Researcher: The target is a helix-turn-helix type 11 domain-containing protein from Bacillus.

Target sequence: MLSLRQEELLKRLMQAEQELTSEEIARVIGVTSRTIRTDMKALKVILEEHGAALHIKRGAGYTLSVEDYGAFRTFLKTSLRERNEKKEPSIPNQPEDRVAYLLKRLLLSEDYIKLEGLAEELFVSESTVKNDLKCQALVFIAWTFYIAPA

Starting minibinder: PSKLDVAKLKLENMSPKSEQDAFDQMMEIAEEYQEILEEDEEEIDDDDLMVFLQKFMHKAIDTREEFRRNQ

Predicted complex (target, then binder):
């Protein structure tokens, strides 16, 4: 969904405490300001589909606002995290993909996550989520110590 | 004390001497957790089981990183 450059733009917008100009970003990334403005236009359309808005202040730059936190958070977890795995991110509807999603969700959250919340996020029953997780502590330990990069 | 309480205590009292020892101890705890989930007749709240799984996963990562930090 997002290009590598669009992903970097989104990360910078999320971390910024103030407006970002296309000129600032272009200097950091090493492309033209025109290229950044083109990317931002495409990114705006994508963000509006997933619960966020990109605002442009004349003379001040770009800001990000989140209008539907649940939708935006789901978009982030599929788009930014899973790109590094060379697989196309999506909301999973296969059991194997759903298990991978659930494990990443639990690892990335510092807060307690309720079973009901996970089920709603994935559009499945609580029983389905619980069943998905039944054997996964064993798989996770093998992955952690022998497969995953540091 | 419930089976989950025992598993919590084992997780809290881990004192692994090596990365391999950490793996072995965590596998033992994971097997116990899986047995708890499979019994279905325990009166353990599902949210408590989820909290334990999340803590278990974080502990595994933290423990691995602790041993690898000195390399």
């Amino acid at each position: 969904m997002l290009s590598l450059r669009q992903e970097e733009l989104l990360k910078r917008l999320m971390q910024a405490e103030q407006e970002l100009t296309s000129e600032e970003i272009a200097r950091v990334i090493g492309v033209t300001s025109r290229t950044i403005r083109t990317d931002m236009k495409a990114l705006k359309v994508i963000l509006e589909e997933h619960g966020a808005a990109l605002h442009i202040k004349r003379g001040a730059g770009y800001t990000l606002s989140v209008e539907d936190y649940g939708a935006f958070r789901t978009f982030l977890k599929t788009s930014l995290r899973e790109r590094n795995e060379k697989k196309e991110p999506s909301i999973p509807n296969q059991p194997e993909d759903r298990v991978a999603y659930l494990l990443k969700r639990l690892l990335l959250s510092e807060d307690y996550i309720k079973l009901e919340g996970l089920a709603e996020e994935l559009f499945v029953s609580e029983s389905t989520v619980k069943n998905d997780l039944k054997c996964q502590a064993l798989v996770f330990i093998a992955w952690t110590f022998y497969i995953a990069p540091a | 004390p419930s089976k989950l309480d025992v598993a919590k205590l084992k997780l809290e009292n881990m004192s692994p001497k090596s990365e391999q020892d950490a793996f072995d101890q965590m596998m033992e705890i994971a097997e116990e957790y899986q047995e708890i989930l499979e019994e279905d007749e325990e009166e353990i709240d599902d949210d408590d089981l989820m909290v334990f799984l999340q803590k278990f996963m974080h502990k595994a990562i933290d423990t691995r990183e602790e041993f690898r930090r000195n390399q």

Modeller: Every structure and outcome here is computed, and none has been confirmed by experiment.

Researcher: Does F23I+Q34M+Q54A+M57L in the binder improve or worsen predicted binding?

Modeller: It worsens it, leaving no reliable pose. In the starting design, Q54 hydrogen-bonds to the backbone of target L106, S109 and D111, which alanine's side chain cannot do. M57 rests against target L103, L106, L107 and F140, F23 against I141, F145 and Y146, and Q34 against C135. Any of the four substitutions could be responsible.

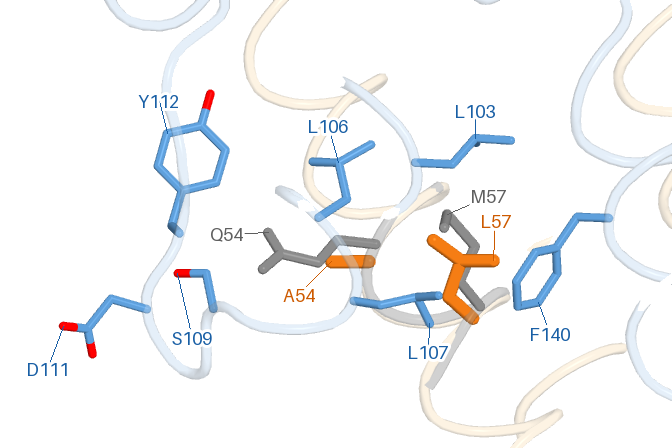
M57L and Q54A near target L106, L107, S109 and F140, with old side chains gray, new ones orange and target residues blue. Each close-up shows one of several predicted models, with close polar atoms joined by dashes; the text counts only contacts that most of the models share.

Researcher: Is the H58V mutant expected to hold the target more tightly?

Modeller: Seemingly not; its grip stays similar. Histidine hydrogen-bonds to the backbone of target L106, L107 and S109, while valine makes no lasting contact. Binder M50 and Q54 also lose contact with target L106 and S109, respectively. The histidine's bonds appear dispensable.

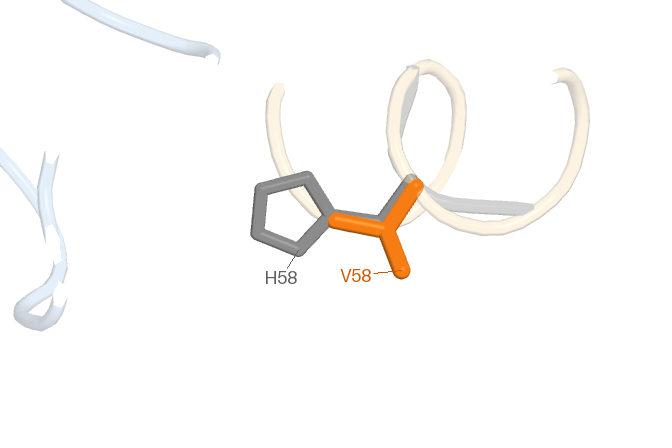
Close-up of H58V on the binder.

Researcher: Is binding preserved, improved or reduced following D46P?

Modeller: Preserved, in the prediction. Proline still touches target L115 but gives up the salt bridge to target K130, so that charge pair probably contributes little.

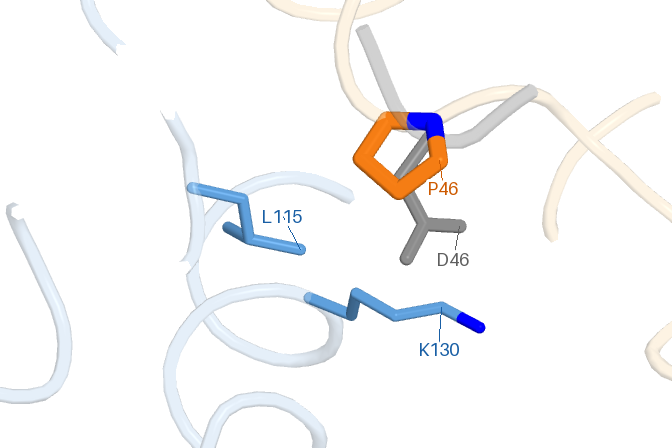
D46P with target L115 and K130.

Researcher: True or false: F23L+E65D strengthens predicted binding.

Modeller: False; it is essentially unchanged. Leucine keeps contact with target F145 and Y146 and loses I141, suggesting that position 23 needs no aromatic ring. Neither acid at binder position 65 engages the target. The starting sequence remains the working design.

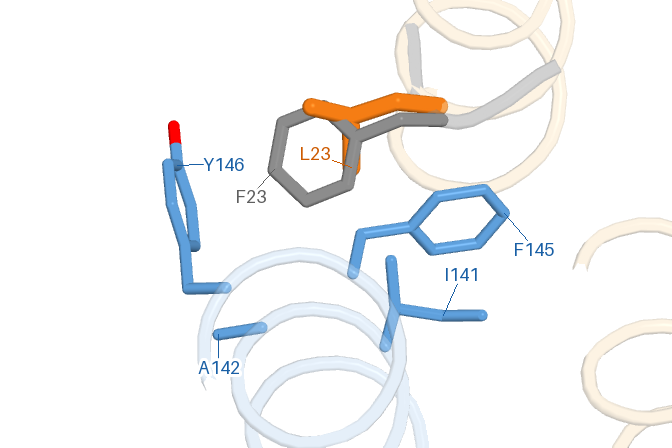
F23L beside target I141, F145 and Y146.

Researcher: Can you tell me whether A30L helps or hurts?

Modeller: It hurts predicted binding, and the binder's placement becomes uncertain. A30, on the binder's second helix, lies against target A137 and L138. Alanine lets helices approach closely, and there is probably no room for leucine.

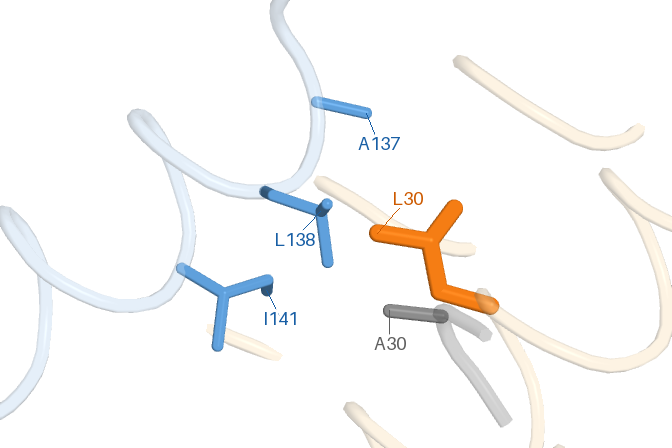
A30L facing target A137, L138 and I141.

Researcher: Does Q20E+M57R give a tighter hold?

Modeller: Seemingly not; the modelled grip loosens and no dependable pose emerges. Binder Q20 originally hydrogen-bonds to target Y146, and M57 fills a hydrophobic patch. Burying arginine's charge among leucines would be costly, though the glutamate may also contribute.

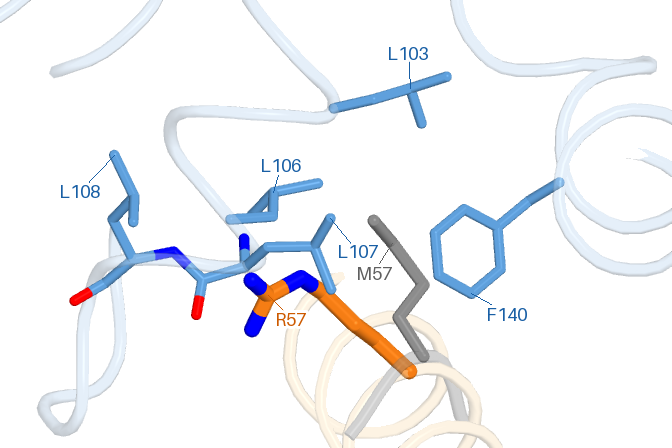
M57R with target L103, L106, L107 and F140.

Researcher: What happens to predicted binding with E19Y+A60K?

Modeller: It is reduced, again without a trustworthy pose. In the working design, E19 leans on target F145 and A60 on target F140. Both replacements are bigger, and lysine brings charge to a nonpolar surface, but their effects cannot be separated.

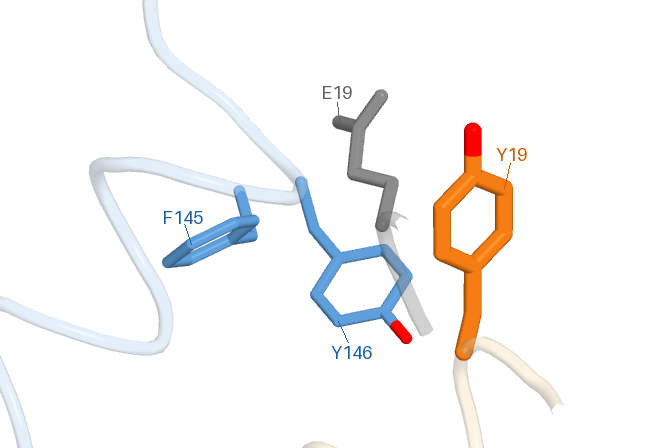
E19Y beside target F145 and Y146.

Researcher: True or false: M26F+I61V strengthens binding.

Modeller: True, predicted binding improves, and this becomes the working design. Methionine touches target I141, whereas phenylalanine reaches both I141 and F145. Valine at 61 keeps target F140 and trades T144 for Y69. Extra aromatic packing is a plausible explanation, but neither substitution is tested alone.

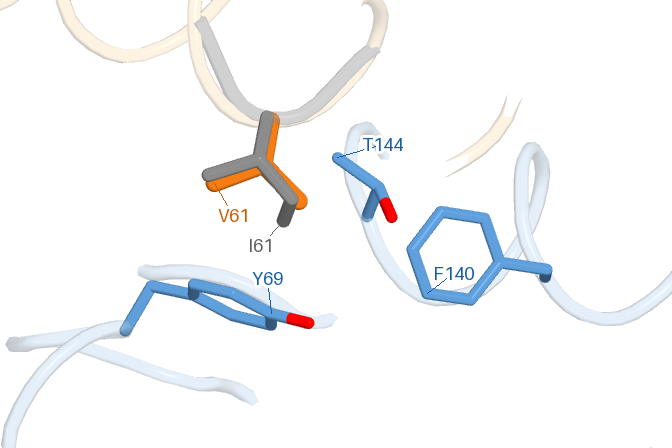
I61V with target Y69, F140 and T144.

Researcher: Does L37Y improve or worsen things?

Modeller: It worsens predicted binding, so leucine stays. Tyrosine adds target K130 to the existing K134 contact, and binder Y33 reaches target A137. Meanwhile, binder Q54 loses a hydrogen bond to the backbone of target I113. These mixed changes do not clearly explain the decline.

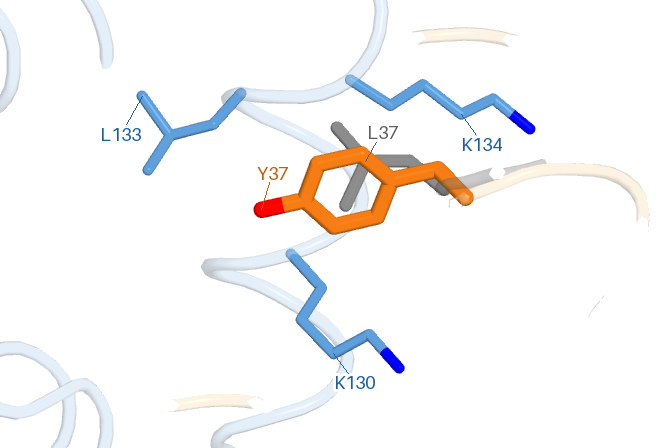
L37Y alongside target K130, L133 and K134.

Researcher: Does the E39A+F56L mutant hold on more tightly?

Modeller: Seemingly yes, by the prediction, and both substitutions join the working design. Binder position 39 stays clear of the target. Leucine only grazes target A137 and I141, where phenylalanine rested, while binder E31 gains contact with target L138. Less bulk might let the helices settle, but the cause is unclear.

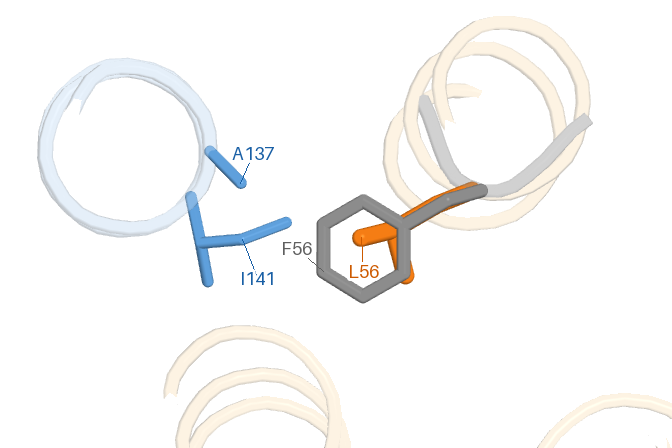
F56L opposite target A137 and I141.

Researcher: Is binding preserved, improved or reduced following A7L+F23A+L37Y+E41D?

Modeller: Improved, as modelled, and all four carry forward. Binder positions 7 and 41 make no steady target contact. Alanine at 23 touches target F145 and Y146 instead of I141 and F145. Binder Q20 regains its bond to target Y146, and M27 shifts from target L138 to A142.

Tyrosine at 37 keeps leucine's contacts with target L133 and K134 and adds K130, including a backbone hydrogen bond. Since L37Y alone fares worse on an earlier design, either its surroundings matter or the other substitutions outweigh it.

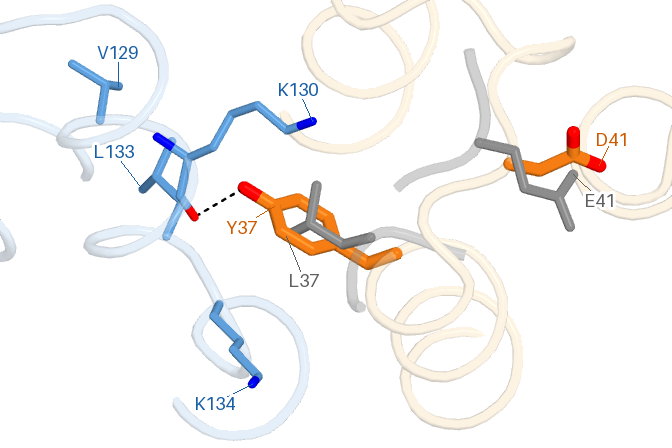
L37Y and E41D with target V129, K130, L133 and K134.

Researcher: True or false: M50L strengthens predicted binding.

Modeller: True, and L50 enters the working design. On the binder's third helix, methionine touches target L115 and L133, while leucine meets L106, K114, L115 and L118. Its branched end probably fits this leucine-rich patch better, and here a single substitution earns the credit.

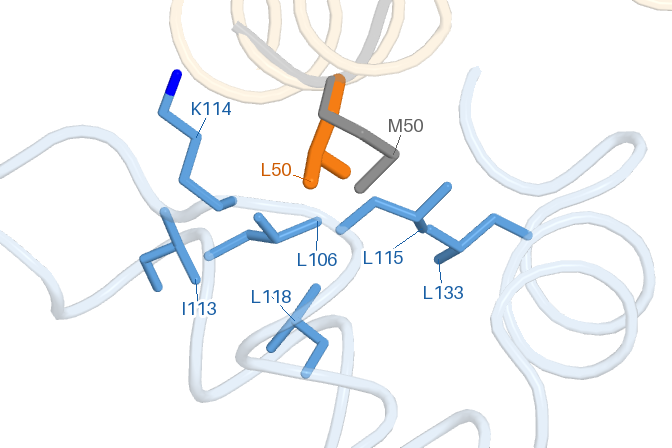
M50L among target L106, K114, L115, L118 and L133.

Researcher: Is D47F+A60K better or worse for binding?

Modeller: Far worse in the prediction, with no credible pose. Binder D47 touches target K114 and hydrogen-bonds to the backbone of L115, a bond phenylalanine's ring cannot make. A60 just brushes target I141, T144 and F145. Both mutants carrying A60K lose their pose, which casts suspicion on the lysine without isolating it.

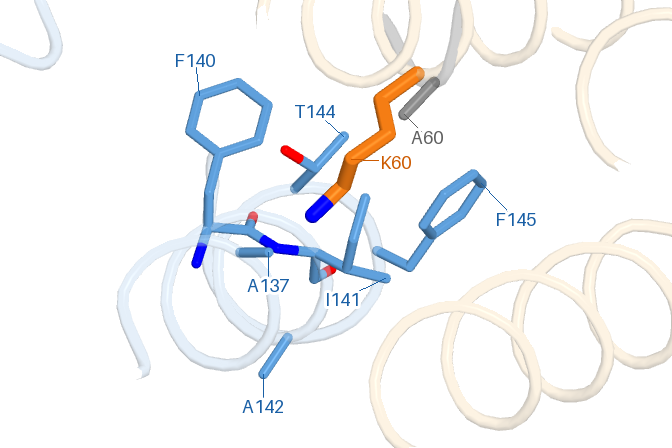
A60K with target F140, I141, T144 and F145.

Researcher: Does A23I+Y37L+M57L+V61A tighten the hold?

Modeller: Seemingly not; the predicted grip loosens greatly. Isoleucine at 23 keeps the same partners, but leucine at 37 retains only target K134 and loses the backbone bond. Leucine at 57 drops target L103 and L107, and alanine at 61 loses F140. Thinner packing in several places probably outweighs the hydrogen bonds that binder Q54 and H58 regain.

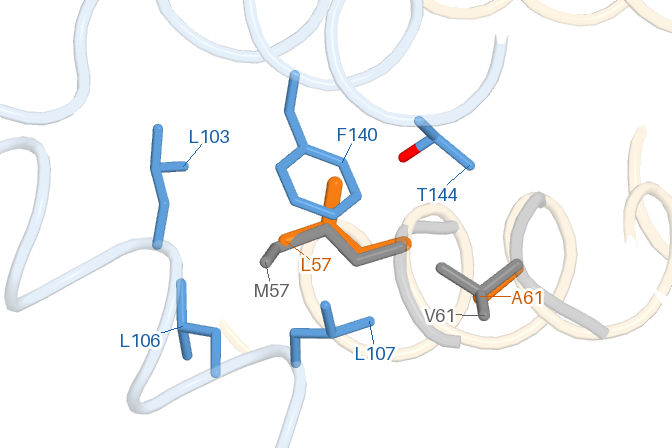
M57L and V61A with target L103, L106, L107, F140 and T144.

Researcher: How does predicted binding fare after L56K?

Modeller: It is reduced. Lysine hydrogen-bonds to the backbone of target A137 but gives up leucine's contact with I141, and binder M27 loses target A142. One new bond apparently cannot pay for putting charge in this nonpolar spot.

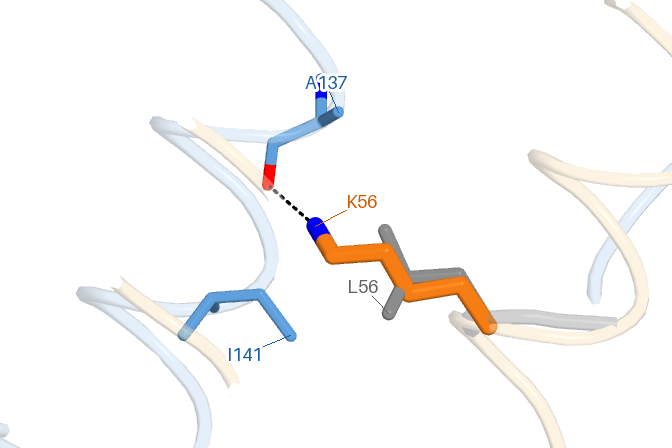
L56K next to target A137 and I141.

Researcher: True or false: A23D+Q34H+L50V+M57V strengthens binding.

Modeller: False; predicted binding gets much weaker. Valine at 50 keeps only target L115, and valine at 57 only L107 and F140, so both look too short. Aspartate at 23 loses target Y146, and histidine at 34 loses glutamine's bond to the backbone of target C135. A new salt bridge from binder E38 to target K134 does not make up the difference.

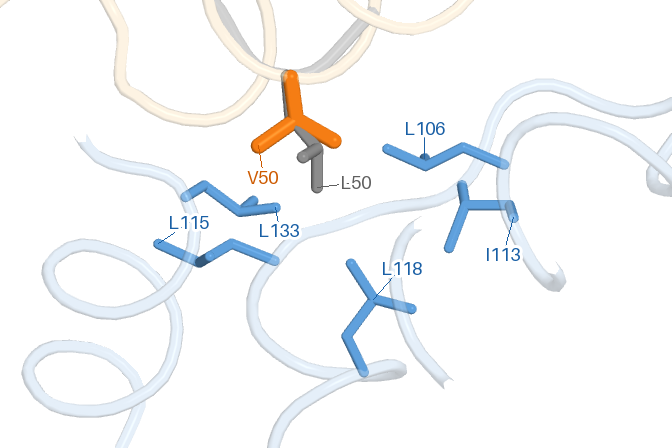
L50V with target L106, L115, L118 and L133.

Researcher: Can you tell me whether A23F+R64T improves or worsens binding?

Modeller: It worsens it, as computed. Threonine still touches target T144 and F145 but lacks arginine's hydrogen bond to the T144 backbone. Phenylalanine at 23 trades target Y146 for I141, and binder M27 loses target A142. Either substitution could account for the decline.

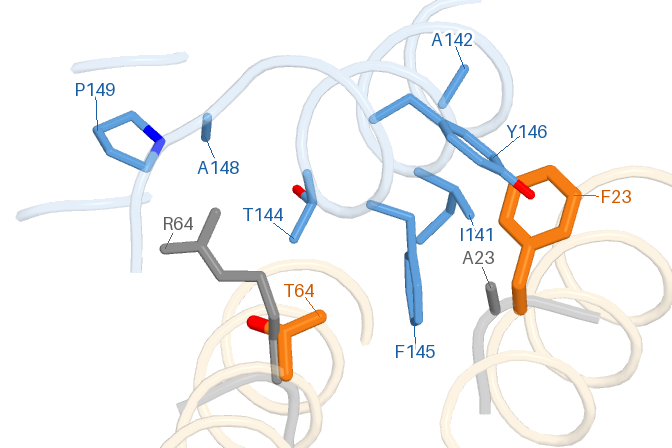
R64T and A23F with target I141, T144, F145 and Y146.

Researcher: Does the M57W+R64N mutant grip more tightly?

Modeller: Seemingly not; its predicted hold is far weaker. Tryptophan keeps methionine's partners and adds target Q136 and A137, but binder E19, L50 and L53 lose target F145, K114 and L106, respectively. The large ring may wedge the surfaces apart. Asparagine at 64 also loses the bond to target T144, so the blame may be shared.

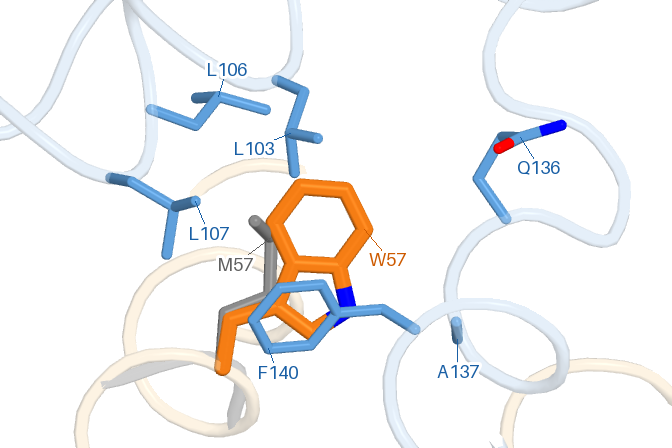
M57W among target L103, L106, L107, Q136, A137 and F140.

Researcher: Which design comes out best, and what does this target want?

Modeller: The best carries A7L+F23A+M26F+L37Y+E39A+E41D+M50L+F56L+I61V. It has a confident modelled interface and is predicted to bind far better than the start.

Final sequence: PSKLDVLKLKLENMSPKSEQDAADQFMEIAEEYQEIYEADDEEIDDDDLLVFLQKLMHKAVDTREEFRRNQ

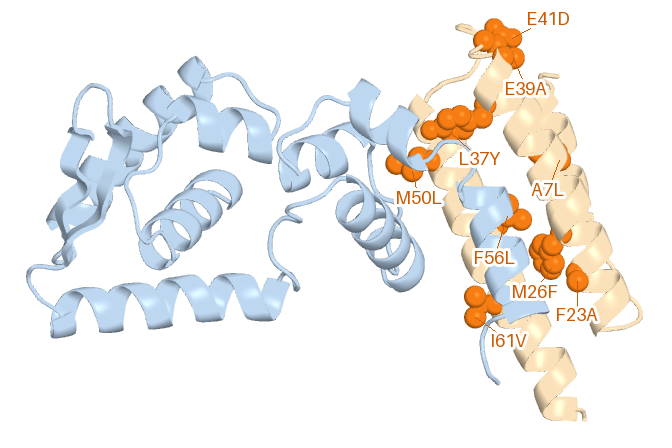
The final complex, with the target pale blue, the binder pale orange and side chains that differ from the start as orange spheres.

The predictions favor well-fitted nonpolar side chains on the binder's second and third helices. The clearest preferences, from single substitutions, are leucine at 50 against target L106, L115 and L118, small alanine at 30 against A137 and L138, and leucine over lysine at 56 beside I141.

Combined substitutions give less certain support to flexible methionine at 57 against target L103, L106, L107 and F140, with F26 and V61 covering target I141, F145 and F140. Binder A23 and Y37 suit the final design, though that tyrosine is unfavorable alone on an earlier one. Binder Q34, D47, Q54 and R64 all hydrogen-bond to the target backbone and look worth keeping, while D46 and H58 appear replaceable in the starting design.

The predictions argue against bulk at 30, charge at 56 and, more tentatively, charge at 57 or 60, short side chains at 50 or 57, and tryptophan at 57. Extra contacts alone do not ensure better predicted binding.